# Designing a minibinder against FliS

The surface this binder covers on FliS, a flagellar export chaperone from Campylobacterales, is mostly helical. A hydrophobic patch of leucine and alanine lies among lysines, an arginine, a histidine and a glutamate, so a partner meets both oily and charged side chains.

The target sequence: MTTEELLKQQQATDEENNSAVQAYKRNNLHIESKIKLVEALYEGILRFNSNLIKAIEENDVEAKVEWANKSSSIFIELMNALDMDSEGTIAQYLQGLYSQQLQYLFEANRDNDIEKVELVNKVVRGLLEAWREVAFEQK

The starting binder, 68 residues long: MSEREELIEAVEELIEELDDEEEEIREIAESAIEELKEDPGDEEAAEILQLMYLAYGGDINFGLPLKI

Predicted structure:
């Protein structure tokens, strides 16, 4: 076997090993993907609520309704995701907590109540911090 | 044409606008798009894309009552 044939065989073996590693990462990424998605959803709420506060301050009713709806849609989807995993005290607690945030967003939109939006933000920041701790432990 | 194809197109546009700090999100989206293109019945891939779309300001539900 020539030196070129040995290098080509080594390269092919390296490619097969790389393919196996990529498949392993893809499987673990799938689990980590859902963890990362929840982080992105919480961060999205904070961004939308920042724009909601700005819309309230500017008296822009159309933008206010838009941002409140975008923020609310994330909570609704988070609640729906819980139903798929819905055994255990954590899921029941989160469902109630998300429902309360939806109520606060409704009241904030109705009453132009920036303080209620900030209450939602405080809860979401706490959820984000707690969620990041859970994601670390799952690794 | 289909809701799955519309979701894929919406997320493909989204990931083009993500910056370098969002590389992990881009990788998740690209993987789920590929999985959904190969198997349009992949409910988990579709859910991932729908959630990601919502996180970045999407307001269209692509008709994905995919919860069991």
């Amino acid at each position: 076997m020539t030196t070129e044939e040995l290098l080509k065989q080594q390269q092919a073996t390296d490619e097969e090993n790389n393919s196996a590693v990529q498949a392993y990462k893809r499987n673990n990424l799938h689990i980590e993907s859902k963890i990362k998605l929840v982080e992105a959803l919480y961060e999205g709420i904070l961004r939308f609520n920042s724009n909601l506060i700005k819309a309230i301050e500017e008296n822009d009713v159309e933008a206010k309704v838009e941002w409140a709806n975008k923020s609310s849609s994330i909570f609704i989807e988070l609640m729906n995701a819980l139903d798929m995993d819905s055994e255990g005290t954590i899921a029941q607690y989160l469902q109630g907590l998300y429902s309360q945030q939806l109520q606060y967003l409704f009241e904030a939109n109705r009453d132009n109540d920036i303080e209620k939006v900030e209450l939602v933000n405080k809860v979401v920041r706490g959820l984000l911090e707690a969620w990041r701790e859970v994601a670390f432990e799952q690794k | 044409m289909s809701e799955r194809e519309e979701l894929i197109e919406a997320v493909e546009e989204l990931i083009e606008e993500l910056d370098d700090e969002e590389e992990e999100i881009r990788e998740i989206a690209e993987s789920a798009i590929e999985e959904l293109k190969e198997d349009p019945g992949d409910e988990e891939a579709a859910e991932i894309l729908q959630l990601m779309y919502l996180a970045y300001g999407g307001d269209i539900n692509f008709g994905l009552p995919l919860k069991i």

Initially, the binder's second helix lies against target S33 and K36, while its third covers target L37, A40 and L41 and reaches H30, K34 and E77. All structures and effects on binding here are computational predictions, not measurements. Each candidate is made from the best design so far, called the parent, and compared with it.

## The two contacting helices

Candidate 1, E24Y, seems to diminish predicted affinity sharply. In the parent, E24 on the second helix rests against target K36 and forms a salt bridge with it. Tyrosine removes that negative charge and adds bulk, either of which could hurt. The variant cannot be placed reliably on the target, so its contacts are unknown.

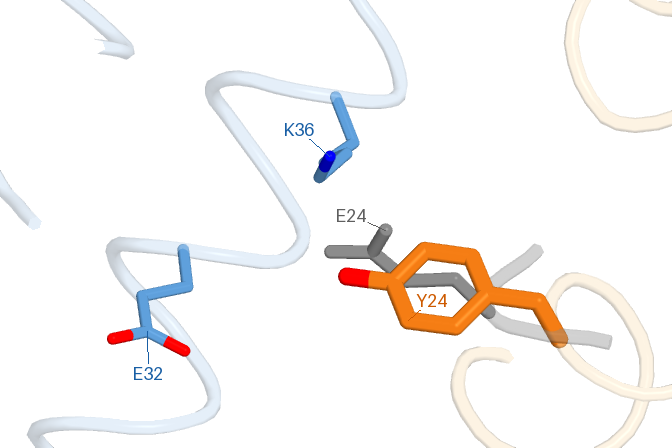
E24Y beside target E32 and K36, with the old side chain in gray, the new one in orange and target residues in blue. The close-ups each come from a single predicted structure, whose polar contacts are dashed; the discussion ignores those that don't recur across predictions.

Candidate 2, I48V with Y56F, probably impairs binding severely, according to the prediction. Both sit on the third helix, where I48 presses against target H30 and L37, and Y56 grazes target R47 and F48. Valine removes a carbon and phenylalanine a hydroxyl. No dependable complex emerges, and the two effects cannot be separated.

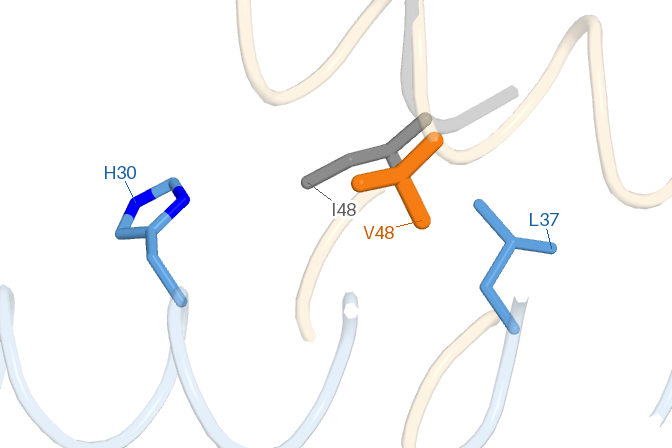
I48V with target H30 and L37.

Candidate 3 has L54I in place, and its predicted binding is about the same as the parent's. Either isomer lies against target E77 from the third helix, consistent with their similar size and chemistry. A salt bridge between binder E47 and target K34 disappears at no apparent cost. The starting design remains the parent.

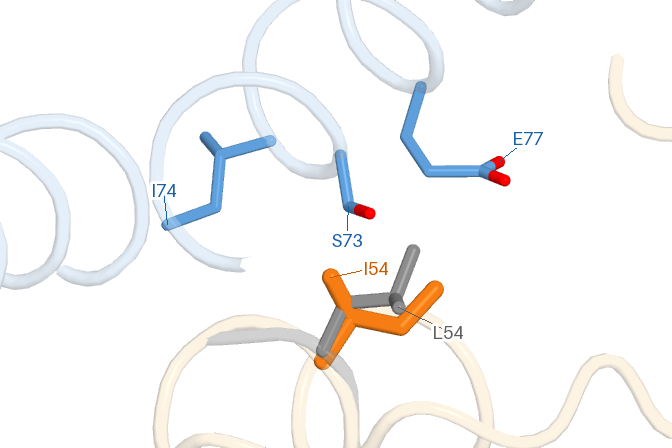
L54I with target S73, I74 and E77.

Computationally, candidate 4, carrying L54N and I68L, binds favorably compared with the parent. N54 still meets target E77, now with a polar amide. At the binder's C-terminus, I68 had no consistent partner, whereas L68 nestles against target K34, V38 and A81 and makes a backbone-to-backbone hydrogen bond with A81.

The binder also shifts. Its E24 and I25 leave target K36, while E21 settles against target R47 and E22 forms a salt bridge with that arginine. An anchored tail and a new charge pair plausibly help, even though binder E24 now approaches the like-charged target E39. Neither substitution can take sole credit, and both carry forward in the new parent.

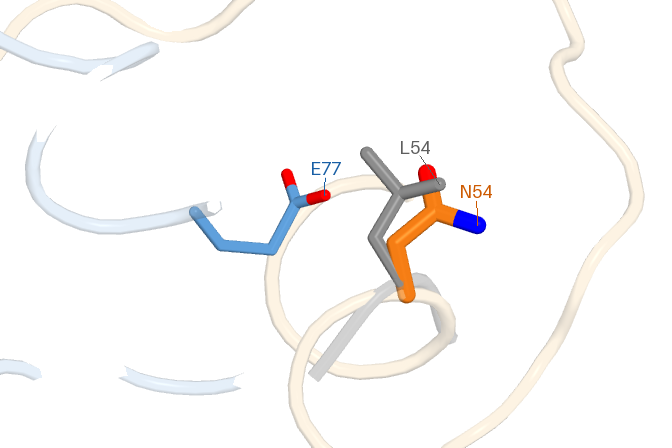
L54N beside target E77, with the old binder laid onto the new pose.

Status of candidate 5, N54I: predicted affinity greatly diminished versus the parent. Isoleucine still touches target E77, but binder E24 and I25 return to target K36, and E21 and E22 let go of target R47. Since L68 is still present, asparagine appears to help support the shifted arrangement.

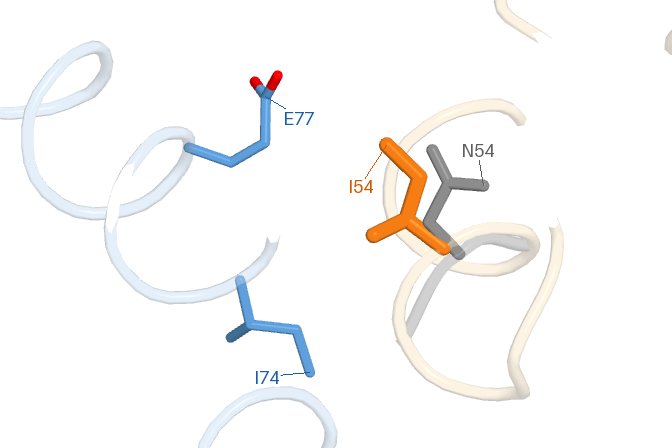
N54I near target I74 and E77, with the old binder laid onto the new pose.

## The charged edges and the tail

Candidate 6, E22D with L66F, seems to diminish predicted affinity drastically. Aspartate shortens the loop side chain that pairs with target R47. Phenylalanine enlarges a tail residue that only brushes target K34, L37, N80 and A81. The modelled placement is uncertain, and either substitution could be responsible.

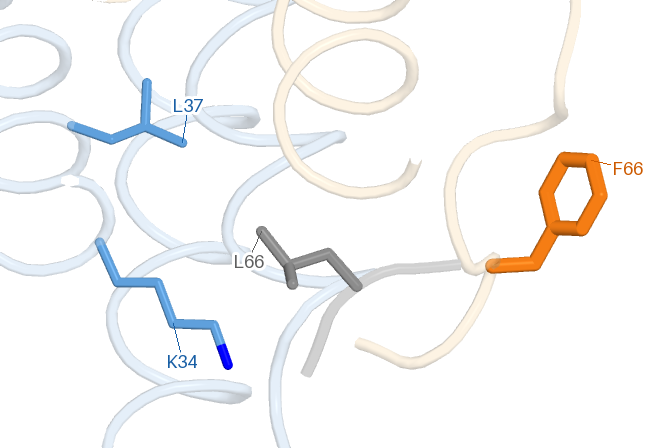
L66F near target K34 and L37, with the variant laid onto the parent's pose.

Candidate 7, N54E, probably impairs binding by a wide margin in the model. It puts a negative charge where the neutral N54 touches target E77. Repulsion is a reasonable inference, though there is no trustworthy structure to confirm it.

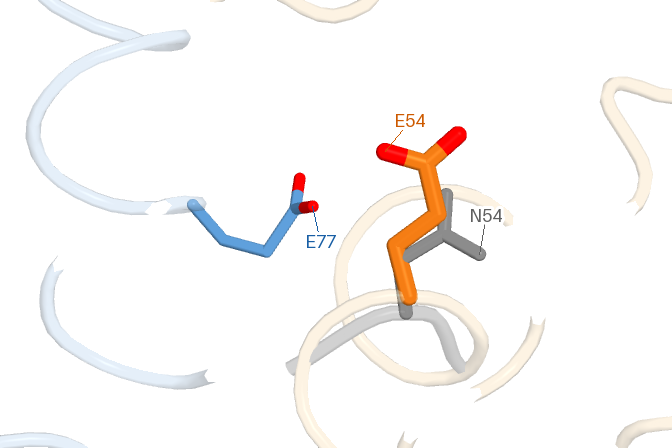
N54E beside target E77, with the variant laid onto the parent's pose.

With E44D in place, candidate 8 is expected to bind much more weakly than the parent. E44, early in the third helix, leans on and hydrogen-bonds to target H30 and forms a salt bridge with target K34. Aspartate keeps the charge but is one carbon shorter, so reach may matter here. Where the variant sits is unresolved.

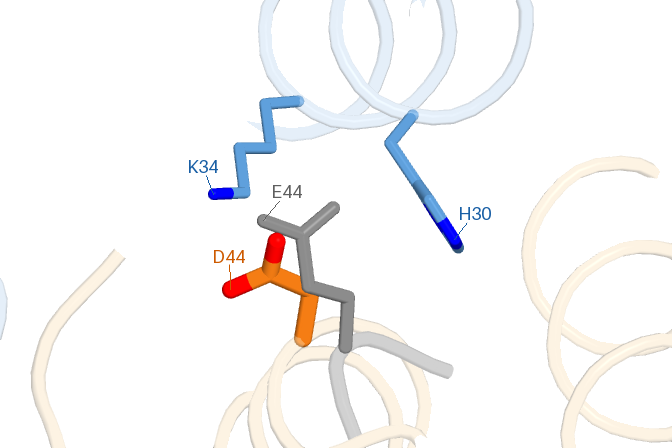
E44D with target H30 and K34.

Computationally, candidate 9, carrying E44D and A45S, binds very unfavorably compared with the parent. D44 keeps the salt bridge to target K34 but loses the hydrogen bond to target H30, which binder residue 45 only skims as either alanine or serine. The tail also loosens, losing its hydrogen bonds to target N80 and A81 and its contact with V38. E44D is already damaging alone, and A45S does not rescue it.

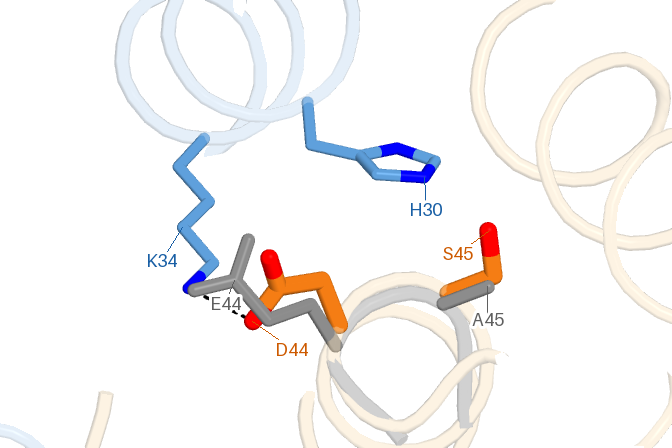
E44D and A45S with target H30 and K34.

Status of candidate 10, E22R: predicted affinity far below the parent's. The glutamate that pairs with target R47 becomes another arginine, presumably turning attraction into repulsion. The model finds no convincing way to seat this binder.

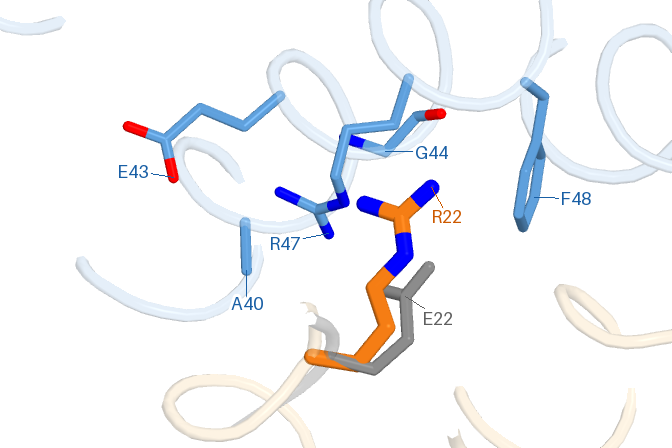
E22R near target A40, E43, G44, R47 and F48, with the variant laid onto the parent's pose.

Candidate 11, E35L with L66D, seems to diminish predicted affinity. On the second helix, E35 hydrogen-bonds to target H30; L35 instead lies against target R26 and L29, with a backbone hydrogen bond to R26. Binder E38 gains a salt bridge to target R26 and binder D42 meets H30, although E44 loses its hydrogen bond to that histidine. In the tail, D66 gives up leucine's light contacts. The tail change may outweigh the gains, but this pair cannot establish that.

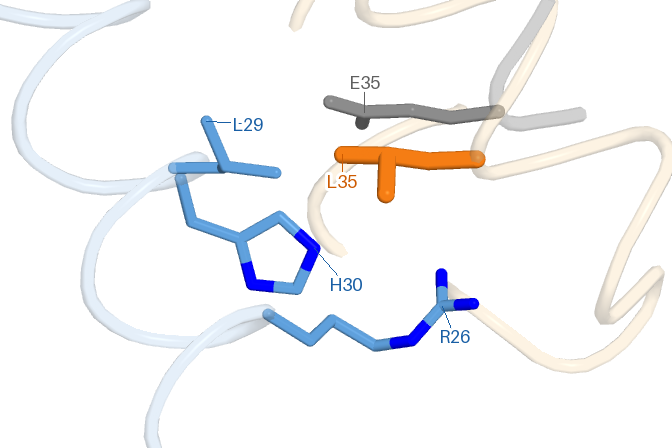
E35L with target R26, L29 and H30.

Candidate 12, E22W, probably impairs modelled binding severely. Tryptophan spreads over target G44, R47 and F48 but cannot make the salt bridge to R47. Elsewhere, contacts are traded: binder L51 gains target L41, for example, while binder I28 loses target L37 and K67 loses its hydrogen bond to target N80. The extra packing apparently cannot replace the charge pair.

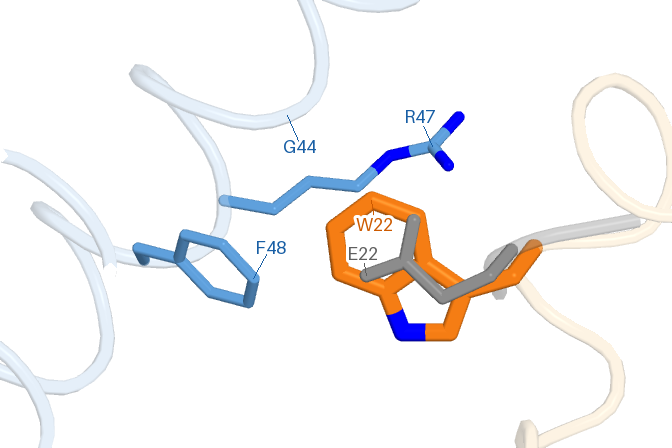
E22W with target G44, R47 and F48.

With E22K in place, candidate 13 is predicted to bind far more weakly than the parent. As with arginine, a positive side chain replaces the acidic partner of target R47, and no reliable arrangement results. This again suggests that the salt bridge matters.

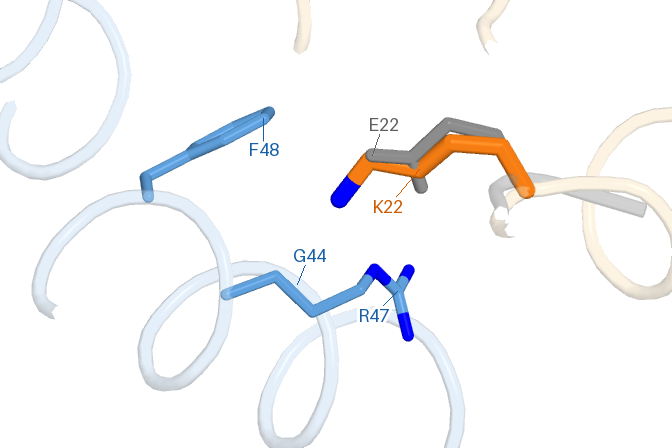
E22K near target G44, R47 and F48, with the variant laid onto the parent's pose.

Computationally, candidate 14, carrying E21R and E22D, binds much less favorably than the parent. Both original glutamates contact target R47. One now carries the same charge as that arginine and the other has less reach. Either could disrupt the loop's hold, but the complex is too uncertain to say which.

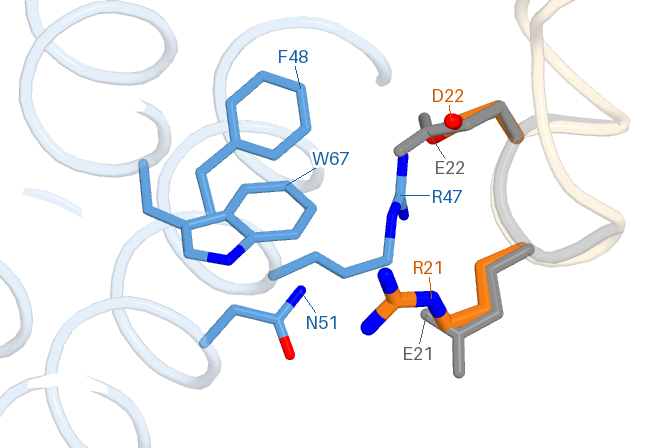
E21R and E22D near target R47, F48, N51 and W67, with the variant laid onto the parent's pose.

## Around target H30, K34 and F48

Status of candidate 15, E35M: predicted affinity improved over the parent. Methionine exchanges glutamate's hydrogen bond to target H30 for packing against L29 and H30, plus a backbone hydrogen bond to target R26. Binder E38 gains a salt bridge with R26, while E44 loses its hydrogen bond to H30. A flexible, nonpolar side chain appears to suit this patch, and E35M joins the parent.

Leucine makes similar contacts in candidate 11, which casts suspicion on L66D there, though leucine may simply fit less well. The E44 hydrogen bond also looks dispensable here, so its loss may not fully explain the E44D results.

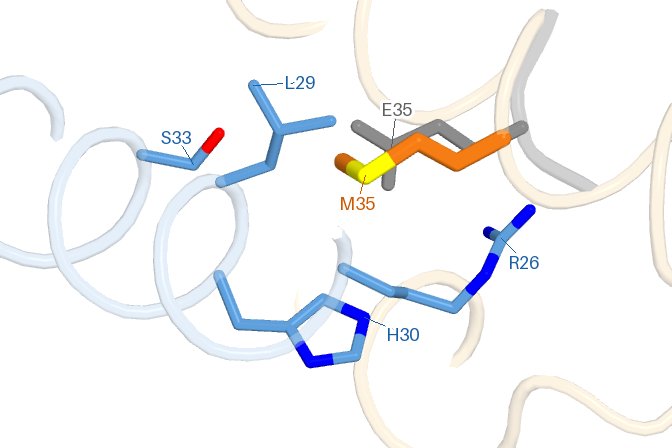
E35M with target R26, L29, H30 and S33.

Candidate 16, L66F, seems to diminish predicted affinity. In this parent, L66 rests on target K34. Phenylalanine leaves that lysine and only grazes target E77, N80 and A81, while neighboring binder K67 loses its hydrogen bond to the N80 backbone. The larger ring may unsettle the tail.

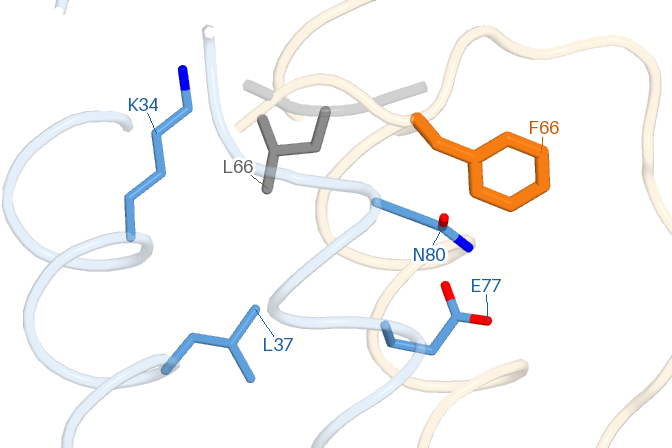
L66F with target K34, L37, E77 and N80.

Candidate 17, Y56L, probably impairs binding greatly, by the model's estimate. The parent's Y56 lies against target F48, and leucine lacks both its aromatic ring and its reach. Losing that contact is a plausible cause, although the variant has no well-defined position on the target.

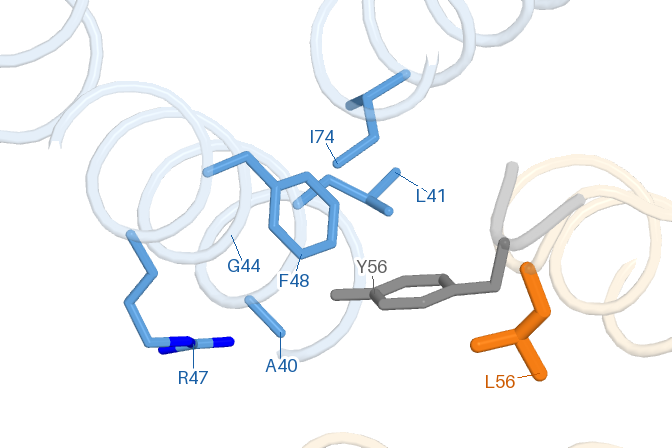
Y56L near target A40, L41, G44, R47, F48 and I74, with the variant laid onto the parent's pose.

## The whole interface

The best design is candidate 15, which carries E35M, L54N and I68L and is predicted to bind far better than the starting binder.

Its sequence: MSEREELIEAVEELIEELDDEEEEIREIAESAIEMLKEDPGDEEAAEILQLMYNAYGGDINFGLPLKL

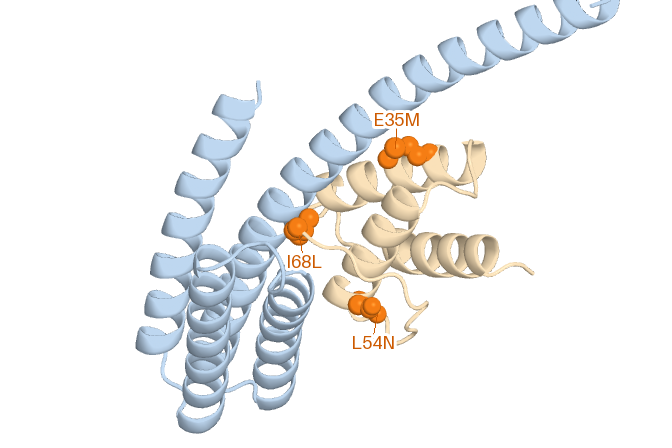
The final complex, with the target in pale blue, the binder in pale orange and the side chains changed by E35M, L54N and I68L as orange spheres.

The predictions favor a binder with a hydrophobic center and well-matched contacts around it. In the center, binder I25, I28 and M52 cover target A40 and L37. At the edges, the favored design has glutamate at position 22 for target R47 and at 44 for target K34, methionine at 35 for target L29 and H30, and acidic residues at 38 and 42 for target R26. It also keeps tyrosine at 56 against target F48, neutral asparagine at 54 beside target E77, and tail leucines at 66 and 68 against target K34, with L68 also reaching V38 and A81.

The predictions disfavor positive or bulky aromatic side chains at binder position 22, a shorter acid at 44, leucine at 56 and phenylalanine at 66. Once the binder adopts its shifted arrangement, they also disfavor replacing N54 with isoleucine or glutamate.